Design review of a nanobody against the coil containing protein of Risingsunvirus risingsun

The starting design was a 126-residue nanobody (VHH) that sat against the strands of the coil containing protein from Risingsunvirus risingsun, using CDR2, CDR3 and a small framework patch. Every structure and binding outcome here is a prediction from a computed model of the interface, not a measurement.

Target sequence, possibly one domain of the protein: MGEKKEFVVQGVHEYQYNGETHCEAVSDDKAKFWSVYRVDHQGLSSALCDCPTREKAEFIATRLNFVKDIREELNAMLAK

Starting nanobody: QVQLQESGGGLVQAGGSLTLSCAVSGLDFSTASAGWFRQAPGKEREFVAAIEFPRNMVYYTDSVKGRFTISRDNAKNTVFLQMNSLKPEDTAVYYCAASRRSYLLNYPHPSVYDYWGQGTQVTVSS

The predicted pose of the binder on its target:
């Protein structure tokens, strides 16, 4: 089963290990911030931005997924 | 050319500790990712831990959580695996792996890593 969306939201927890900051993906109740990630169709991901709330991260991710859908529709029409 | 060289393996009694090192050359750590995999004889290579740079986003397989810690030293371009509370089940050849990209969703899959070391043997005696 493939990926549902290209842009996803992940809660993140930061902590210190030997003087360095480490981050770990966590559930919302443990998250310090929420990151928007771009996931391509090969499953590769990259962080785009960090948001102080899930609501703000979802707002961004929703708009990016909408723009992606429009771009894909246009590319399909141009390939004809 | 990206090259990875593991070191730090050896024989250790159960309950002991080892630190594995992976010296990496030819890779820009500003956006890269690295991981540790292991393979026991006759078994498939399995994911142990991964770290994505620059923010040090870390991931672990459940069987090593709380016992193993992946980390880095950018000044030496080195990735570490601190292994504590070792068990006989941890006996395997440990491989360092790296990619030029971050892999949030697919970090456990060997196919997302383009560069591999030769492996270092870890043997945990009971």
């Amino acid at each position: 089963m493939g990926e549902k969306k290209e842009f996803v939201v992940q809660g993140v927890h930061e902590y210190q290990y030997n003087g360095e900051t480490h981050c770990e993906a966590v559930s919302d109740d443990k998250a310090k911030f929420w990151s928007v990630y771009r996931v391509d169709h090969q499953g590769l991901s990259s962080a785009l931005c960090d948001c102080p709330t899930r609501e703000k991260a979802e707002f961004i991710a929703t708009r990016l997924n909408f723009v992606k859908d429009i771009r894909e529709e246009l590319n399909a029409m141009l390939a004809k | 050319q990206v090259q990875l060289q593991e070191s730090g393996g050896g024989l250790v009694q159960a309950g002991g500790s080892l630190t594995l090192s992976c010296a990496v050359s030819g890779l820009d750590f500003s956006t890269a990712s690295a991981g540790w995999f292991r393979q026991a004889p006759g078994k498939e290579r399995e994911f142990v831990a991964a770290i994505e740079f620059p923010r040090n986003m870390v991931y672990y397989t459940d069987s090593v959580k709380g016992r193993f810690t992946i980390s880095r030293d950018n000044a030496k371009n080195t990735v570490f695996l601190q292994m504590n509370s070792l068990k006989p089940e941890d006996t395997a050849v440990y491989y360092c792996a790296a990619s030029r990209r971050s892999y949030l969703l697919n970090y456990p899959h060997p196919s997302v890593y383009d560069y591999w070391g030769q492996g270092t043997q870890v043997t945990v005696s009971s």

Numbering is sequential along each chain and follows no antibody scheme. In CDR2, Arg55 formed a salt bridge with target Asp50. Binder Asn56 and Val58 paired their backbones with target Cys23, while Met57 between them lay against target Val12, Cys23 and Glu24. Framework Thr69 and Ser71 rested on target Tyr17. In CDR3, Arg101 formed a salt bridge with target Asp40, and Leu104 and Leu105 met target Tyr37 and Val39, respectively. Each round mutated the parent, meaning the best nanobody up to that point.

1. D28N removed the charge from Asp28, a CDR1 residue with no steady target contact. Against the target, the D28N form was predicted to perform on a par with the parent and was not kept. Asn28 made no steady contact either, suggesting that this charge mattered little.

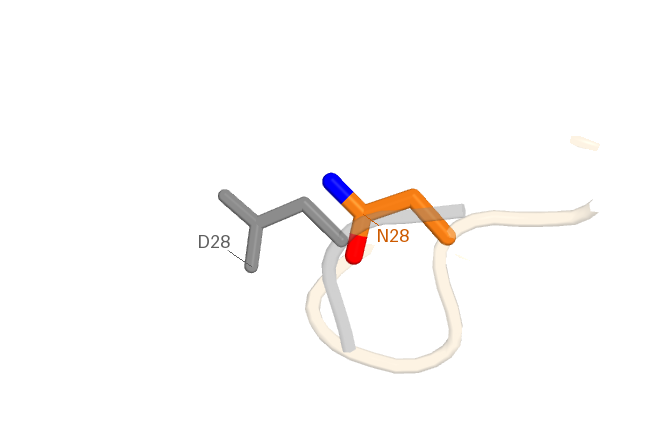
D28N, with the old side chain gray and the new one orange; target residues, blue in close-ups, are too distant to appear here. Only one of the repeated predictions is pictured each time, with dashes for its possible hydrogen bonds; a bond that most other predictions lack is treated as absent in the text.

2. N56D/S102A changed both binding loops. Besides its backbone pairing, Asn56 had hydrogen-bonded to the backbone of target Thr21 and leaned on target His22, while Ser102 in CDR3 had grazed target Leu44 and Ser45. The computed annotation was affinity-reducing, and the parent stayed. No reliable pose emerged. A new negative charge near target Glu20 may have been unfavorable, but the two mutations were not separated.

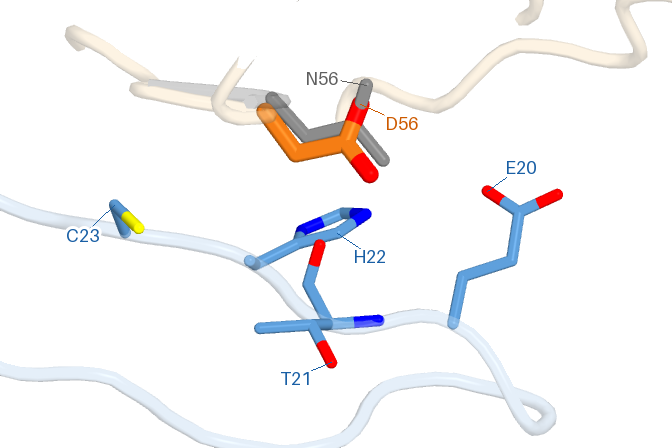
N56D laid onto the parent's pose, with target Glu20, Thr21, His22 and Cys23.

3. N106D made an acid of CDR3 Asn106, which had brushed target Gln42, Gly43 and Leu44. The prediction was a likely wash, so the parent was unchanged. Asp106 had no steady contact, and those glancing touches had apparently contributed little.

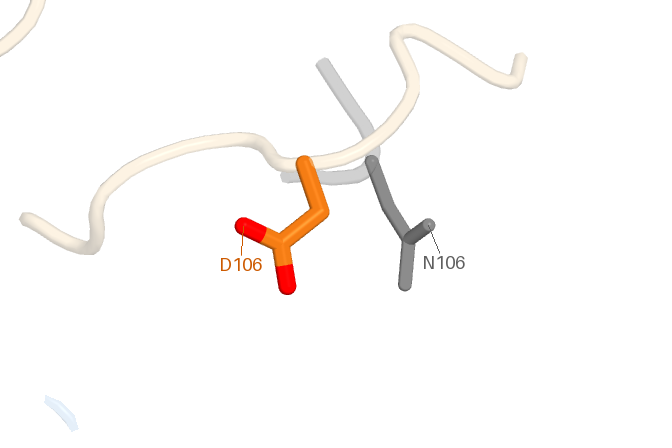
N106D, with the parent laid onto the new pose and no target residue near enough to draw.

4. R55Y/V58T/L104E replaced the arginine that reached target Cys23, Ser35 and Asp50, the valine at target His22 and Cys23, and the leucine on target Tyr37. After these mutations, the binder was expected to show a large loss in affinity, and they were dropped. The variant could not be placed confidently. Removing a salt bridge while making two nonpolar contacts polar probably compounded the cost.

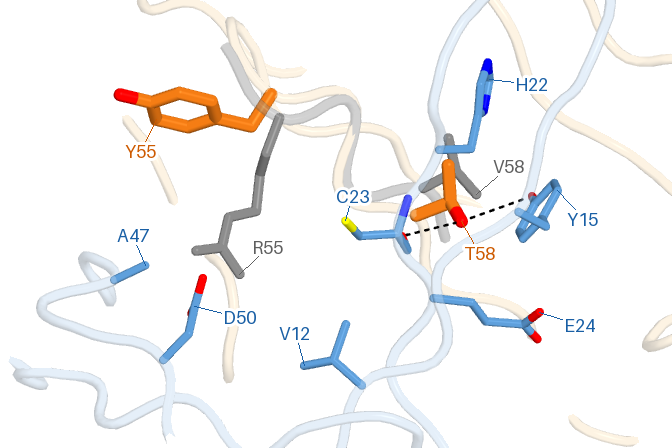
V58T and R55Y, with target residues including His22, Cys23 and Asp50.

5. R55N alone shortened and neutralized Arg55, which had lain against target Cys23, hydrogen-bonded to Ser35 and paired with Asp50. On the target, it was modelled as a probable impairment and was set aside. The pose was uncertain, but asparagine lacks both the reach and the charge for that salt bridge, which likely explained the loss.

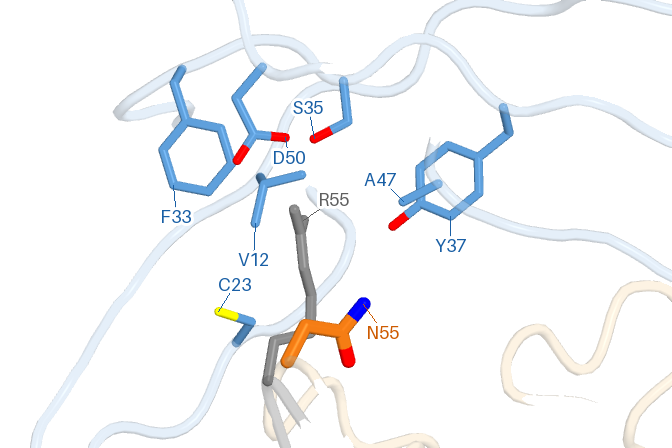
R55N laid onto the parent's pose, with target residues including Cys23, Ser35 and Asp50.

6. Y103F took the hydroxyl off CDR3 Tyr103, which had only skimmed target Leu44 and Ser45. The variant was annotated as affinity-preserving in the prediction and was not adopted. Phe103 settled against target Ser45 and Ser46. The hydroxyl seemed dispensable in this parent, and the closer packing brought no evident benefit.

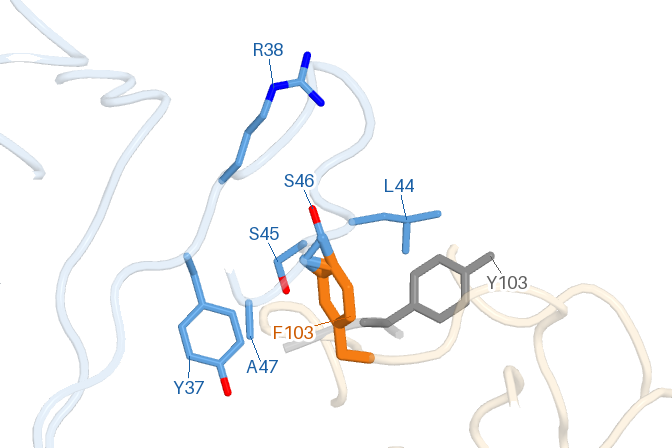
Y103F, with target residues including Leu44, Ser45 and Ser46.

7. S33T/S102N/L105Y altered CDR1 Ser33, which had no steady contact, Ser102, at the fringe of target Leu44 and Ser45, and Leu105, on target Val39. This form was predicted to perform better against the target and became the parent. Thr33 stayed out of contact, and Tyr105 still covered target Val39. The backbone of Asn102 now paired with that of target Ser45 and made a further hydrogen bond to the same residue. Anchoring CDR3 to this strand plausibly helped, although no mutation was tested alone.

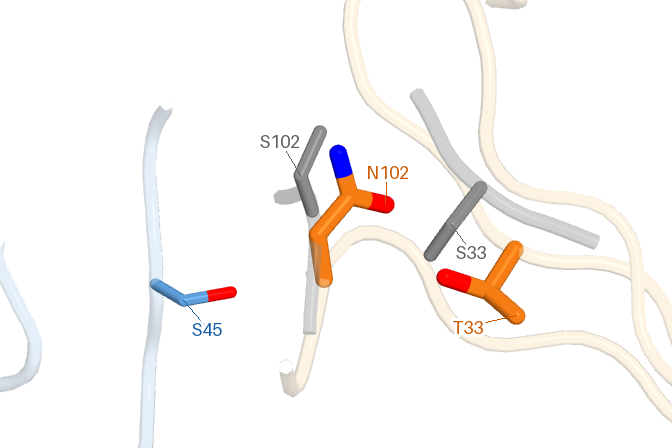
S102N and S33T, with target Ser45.

8. D28N/N102I/Y105D changed the noncontacting Asp28, the Asn102 bonded to target Ser45, and the Tyr105 on target Val39. The predicted annotation was strongly affinity-reducing, so the parent stood. No dependable pose was found. D28N had been neutral earlier, which pointed to CDR3: isoleucine may have strained the loop, and aspartate is a poor partner for a nonpolar valine.

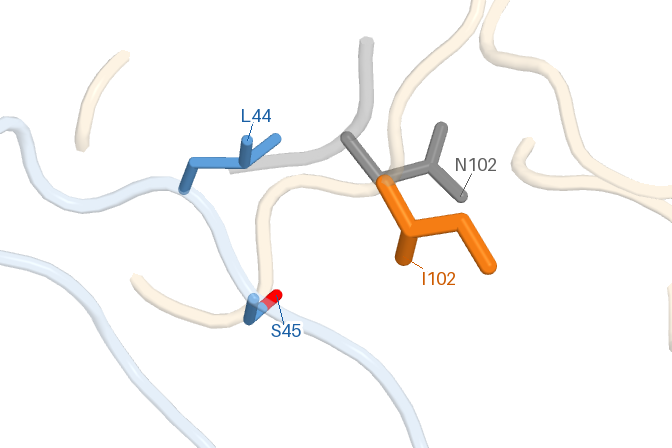
N102I, with target Leu44 and Ser45.

9. R55I/V58I replaced Arg55, bonded to target Ser35 and Asp50, and enlarged Val58, which paired with target Cys23 and lay against His22 and Glu24. By prediction this was likely a major setback, and it was discarded. The model gave no trustworthy placement. Losing the arginine's polar bonds fitted round 5, though the extra bulk at binder position 58 could also have contributed.

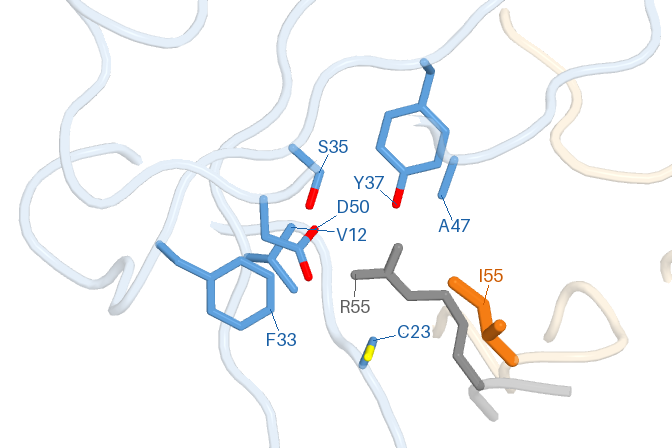
R55I, with target residues including Ser35, Tyr37 and Asp50.

10. A32G/E52Q trimmed Ala32 in CDR1 and neutralized Glu52 in CDR2, neither in steady contact with the target. After the pair, the binder was expected to gain affinity, and it became the parent. Neither new residue made steady contact. Binder Met57 lost its packing with target Val12, and binder Asn74 lost a hydrogen bond to target Glu20. The contacts did not explain the gain; an effect on loop shape or overall charge was possible.

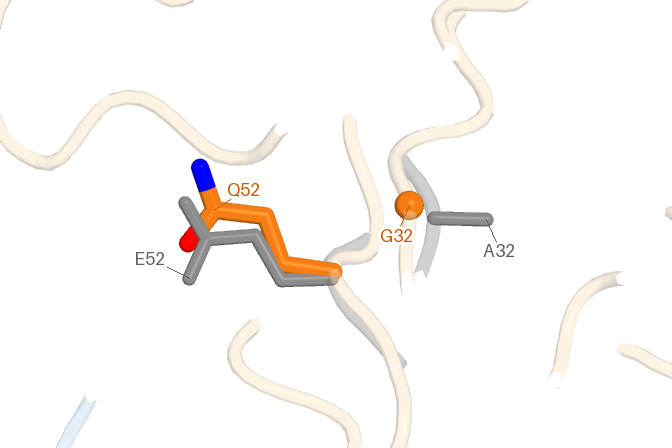
E52Q and A32G, with no target residue close enough to show.

11. Y103L/L104S reduced two CDR3 side chains. Tyr103 had rested on target Gly43 and Leu44, while Leu104 had covered target Tyr37 and bonded through its backbone to Ser45. On the target, the computed result was a probable severe impairment, and the parent was retained. Both new residues made only glancing contacts, and Asn102 lost its additional bond to target Ser45. The contacts lost in round 10 returned, as did packing between Arg55 and target Cys23, but these apparently could not offset a loosened CDR3.

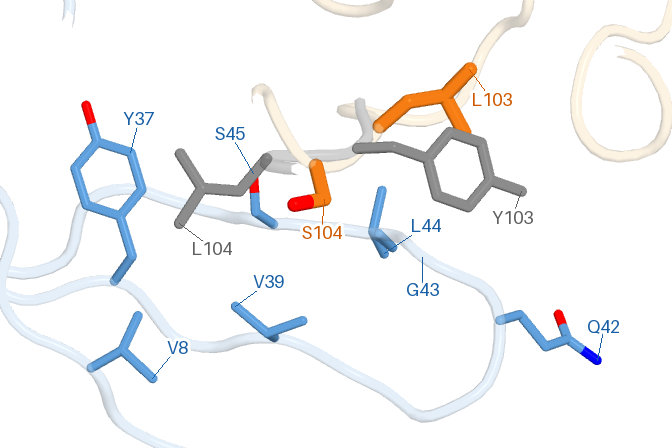
L104S and Y103L, with target residues including Tyr37, Gly43, Leu44 and Ser45.

12. R55L/V58I/Y103L exchanged Arg55, now bonded to target Ser35, Tyr37 and Asp50, along with Val58 at target His22 and Cys23, and Tyr103 on target Gly43 and Leu44. The variant was annotated as sharply affinity-lowering in the model and went no further. Its pose was unresolved. Leucine cannot supply arginine's polar bonds, a likely cause, although the other mutations may have shared the blame.

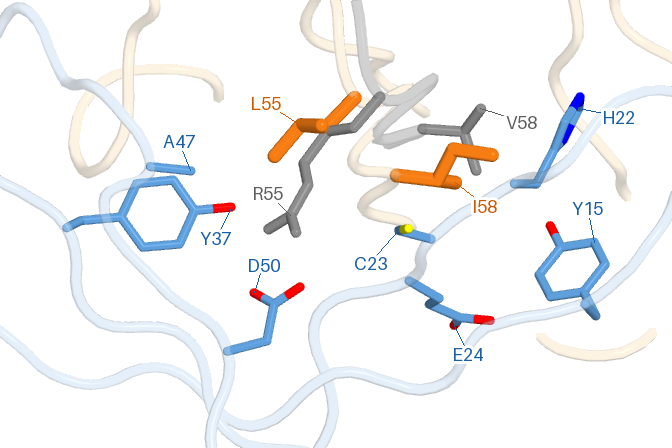
R55L and V58I, with target residues including His22, Cys23, Tyr37 and Asp50.

13. N102L put a similarly sized nonpolar residue in place of Asn102, whose backbone bonded to target Ser45. This form was predicted to perform worse against the target and was not kept. Leu102 preserved the backbone pairing but lost the additional bond, and Arg55 lost its bond to target Tyr37. Because the asparagine's contacts ran through its backbone, its side chain probably helped indirectly, by setting the loop's geometry.

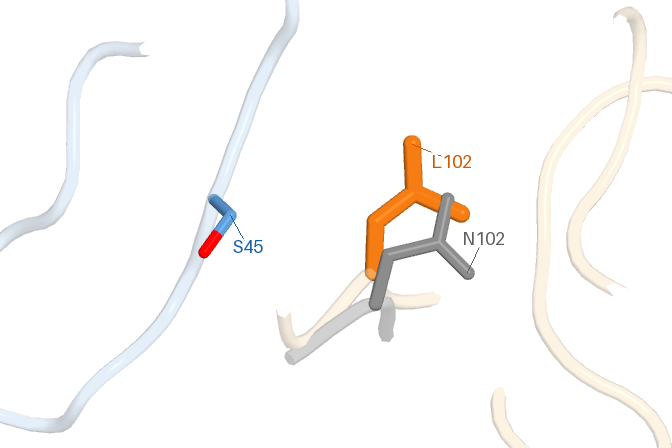
N102L, with target Ser45.

14. R55H/N102W put rings in place of Arg55, the partner of target Ser35, Tyr37 and Asp50, and Asn102, the partner of target Ser45. The computed annotation was strongly affinity-reducing, leaving the parent in place. His55 merely brushed target Thr21 and Cys23. Trp102 kept the backbone pairing and lay against target Tyr37 and Ser45, but lost the additional bond. Met57 traded target Ala25 for Val12, and binder Tyr105 reached target Val8. The added packing seemed a poor substitute for the lost polar bonds.

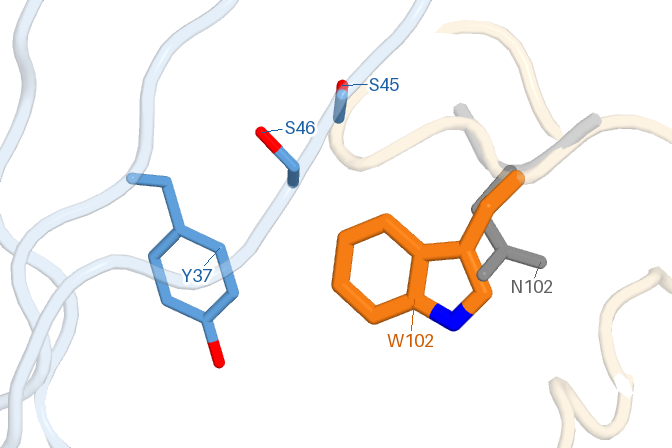
N102W, with target Tyr37, Ser45 and Ser46.

15. N56M/L104T changed Asn56, which ran along target Thr21, His22 and Cys23, and Leu104, which engaged target Tyr37 and Ser45. The pair was predicted to be a likely large setback and was dropped. Without a credible pose the cause stayed open, but methionine may have disturbed the CDR2 pairing, and threonine offered less nonpolar surface to the target's tyrosine ring.

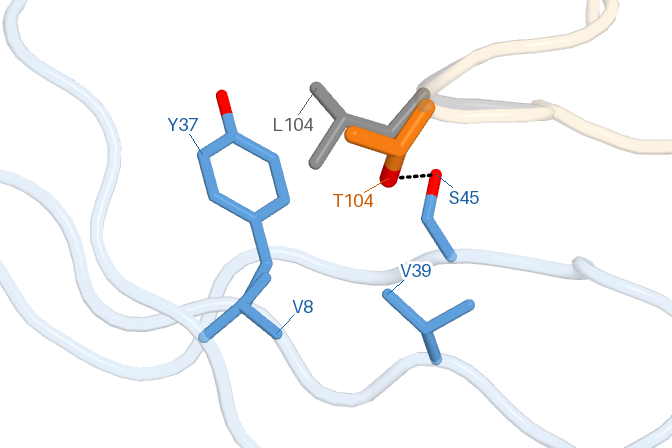
L104T, with target Val8, Tyr37, Val39 and Ser45.

16. M57K introduced a charge at Met57, which had nestled against target Cys23, Glu24 and Ala25. After this mutation, the binder was expected to lose much of its affinity, and the parent remained. No convincing pose resulted. Lysine is about as long as methionine, so the likely problem was burying a charge on a largely nonpolar patch, despite the neighboring target Glu24.

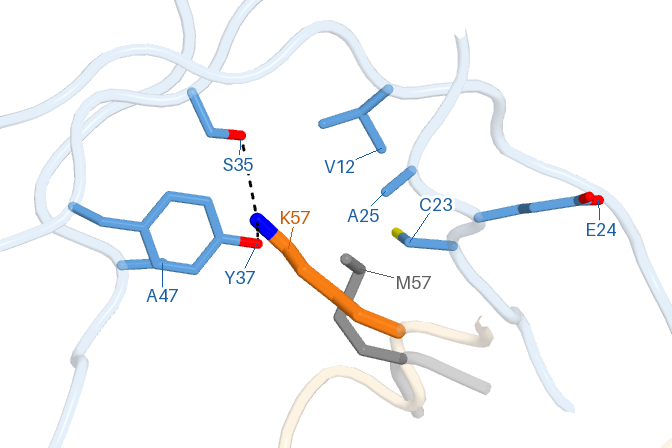
M57K, with target residues including Val12, Cys23, Glu24 and Ala25.

17. R101G removed the side chain of CDR3 Arg101, which in this parent leaned on target Leu44 and no longer paired with target Asp40. On the target, it was modelled as a probable improvement and became the parent. Gly101 scarcely reached target Leu44, and no new contact accounted for the gain. Glycine's backbone freedom may have let the neighboring residues sit with less strain.

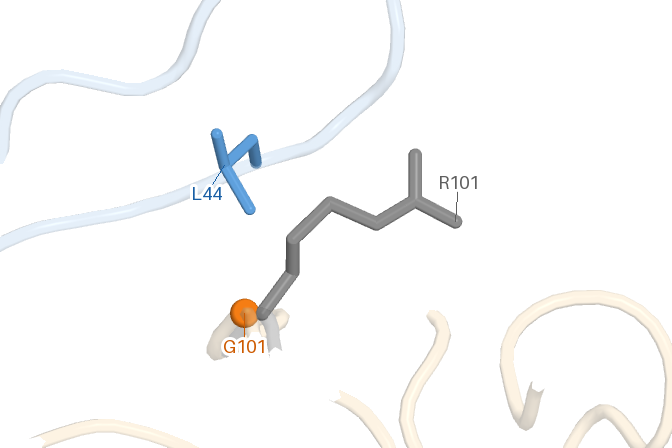
R101G, with target Leu44.

18. N102I/L104V placed beta-branched residues at Asn102 and Leu104, both bonded to target Ser45, with the leucine also on target Tyr37. The variant was annotated as affinity-lowering in the prediction and was set aside. Ile102 kept the backbone pairing but lost the additional bond, while Val104 kept the leucine's contacts. Both now pressed against target Ser45, and Tyr105 against target Val8. As in round 13, the missing bond may have mattered, though the valine's share was unknown.

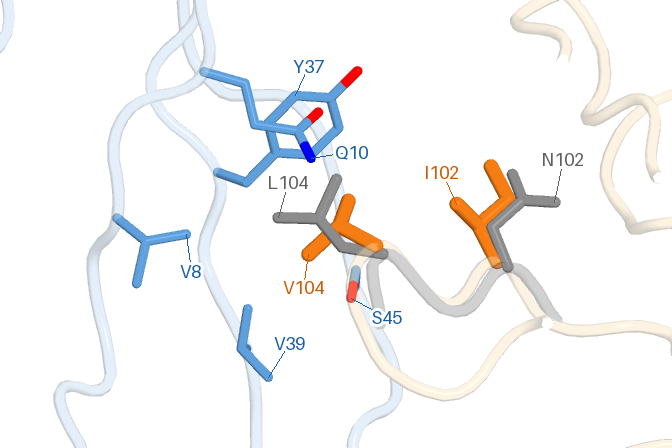
L104V and N102I, with target residues including Val8, Tyr37 and Ser45.

19. N102G/L104F/Y105L changed Asn102 at target Ser45, Leu104 at target Tyr37 and Ser45, and Tyr105, by now only brushing target Val8 and Val39. This form was predicted to perform far worse against the target and was not adopted. Phe104 kept the leucine's contacts and spread onto target Val8, Gln10, Val39 and Ser45, and Arg55 regained target Cys23. However, Gly102 held only the backbone pairing, and Leu105 had no steady contact. Consecutive glycines may have left the loop too flexible, or the larger ring may have fitted poorly.

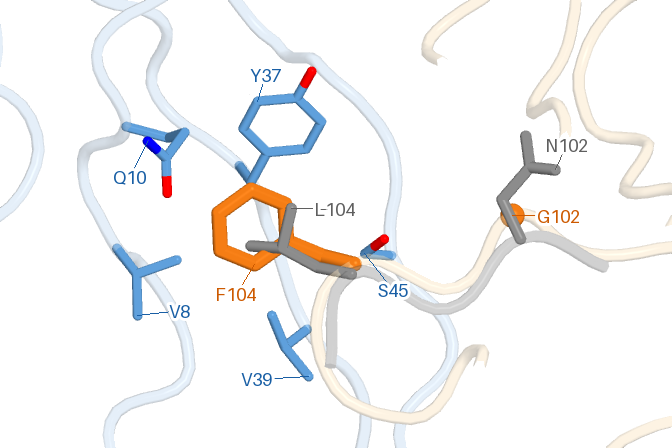
L104F and N102G, with target Val8, Gln10, Tyr37, Val39 and Ser45.

The best design came from round 17 and carried A32G/S33T/E52Q/R101G/S102N/L105Y. It was predicted to bind far better than the start, with a confidently modelled interface.

Final nanobody: QVQLQESGGGLVQAGGSLTLSCAVSGLDFSTGTAGWFRQAPGKEREFVAAIQFPRNMVYYTDSVKGRFTISRDNAKNTVFLQMNSLKPEDTAVYYCAASRGNYLYNYPHPSVYDYWGQGTQVTVSS

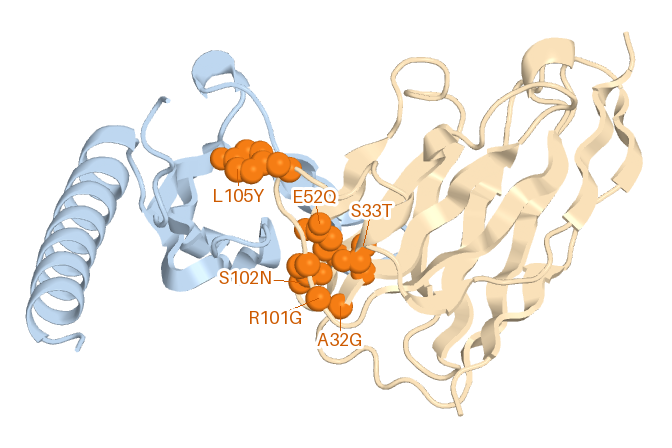
The final complex, with the target pale blue, the binder pale orange and side chains that differ from the start as orange spheres.

The predictions favored a binder that paired its backbone with two target strands, through Asn56 and Val58 at target Cys23 and through Asn102 at target Ser45. In CDR2 they favored the long, positive Arg55 for target Ser35, Tyr37 and Asp50, and the uncharged Met57 over target Cys23 to Ala25. Asn56, whose final contacts included a hydrogen bond to target Glu20, and the compact Val58 also looked worth keeping, though neither was mutated alone. Framework Thr69 and Ser71 stayed on target Tyr17 and were never varied.

In CDR3 the predictions favored glycine over arginine at 101, asparagine at 102, an aromatic ring at 103 beside target Gly43 and Leu44, and leucine at 104 on target Tyr37, the last judged only from combined mutations. They argued against replacing binder Arg55 or Asn102, placing lysine at 57, or making 104 polar. Extra packing did not rescue the variants that gave up hydrogen bonding to target Ser45.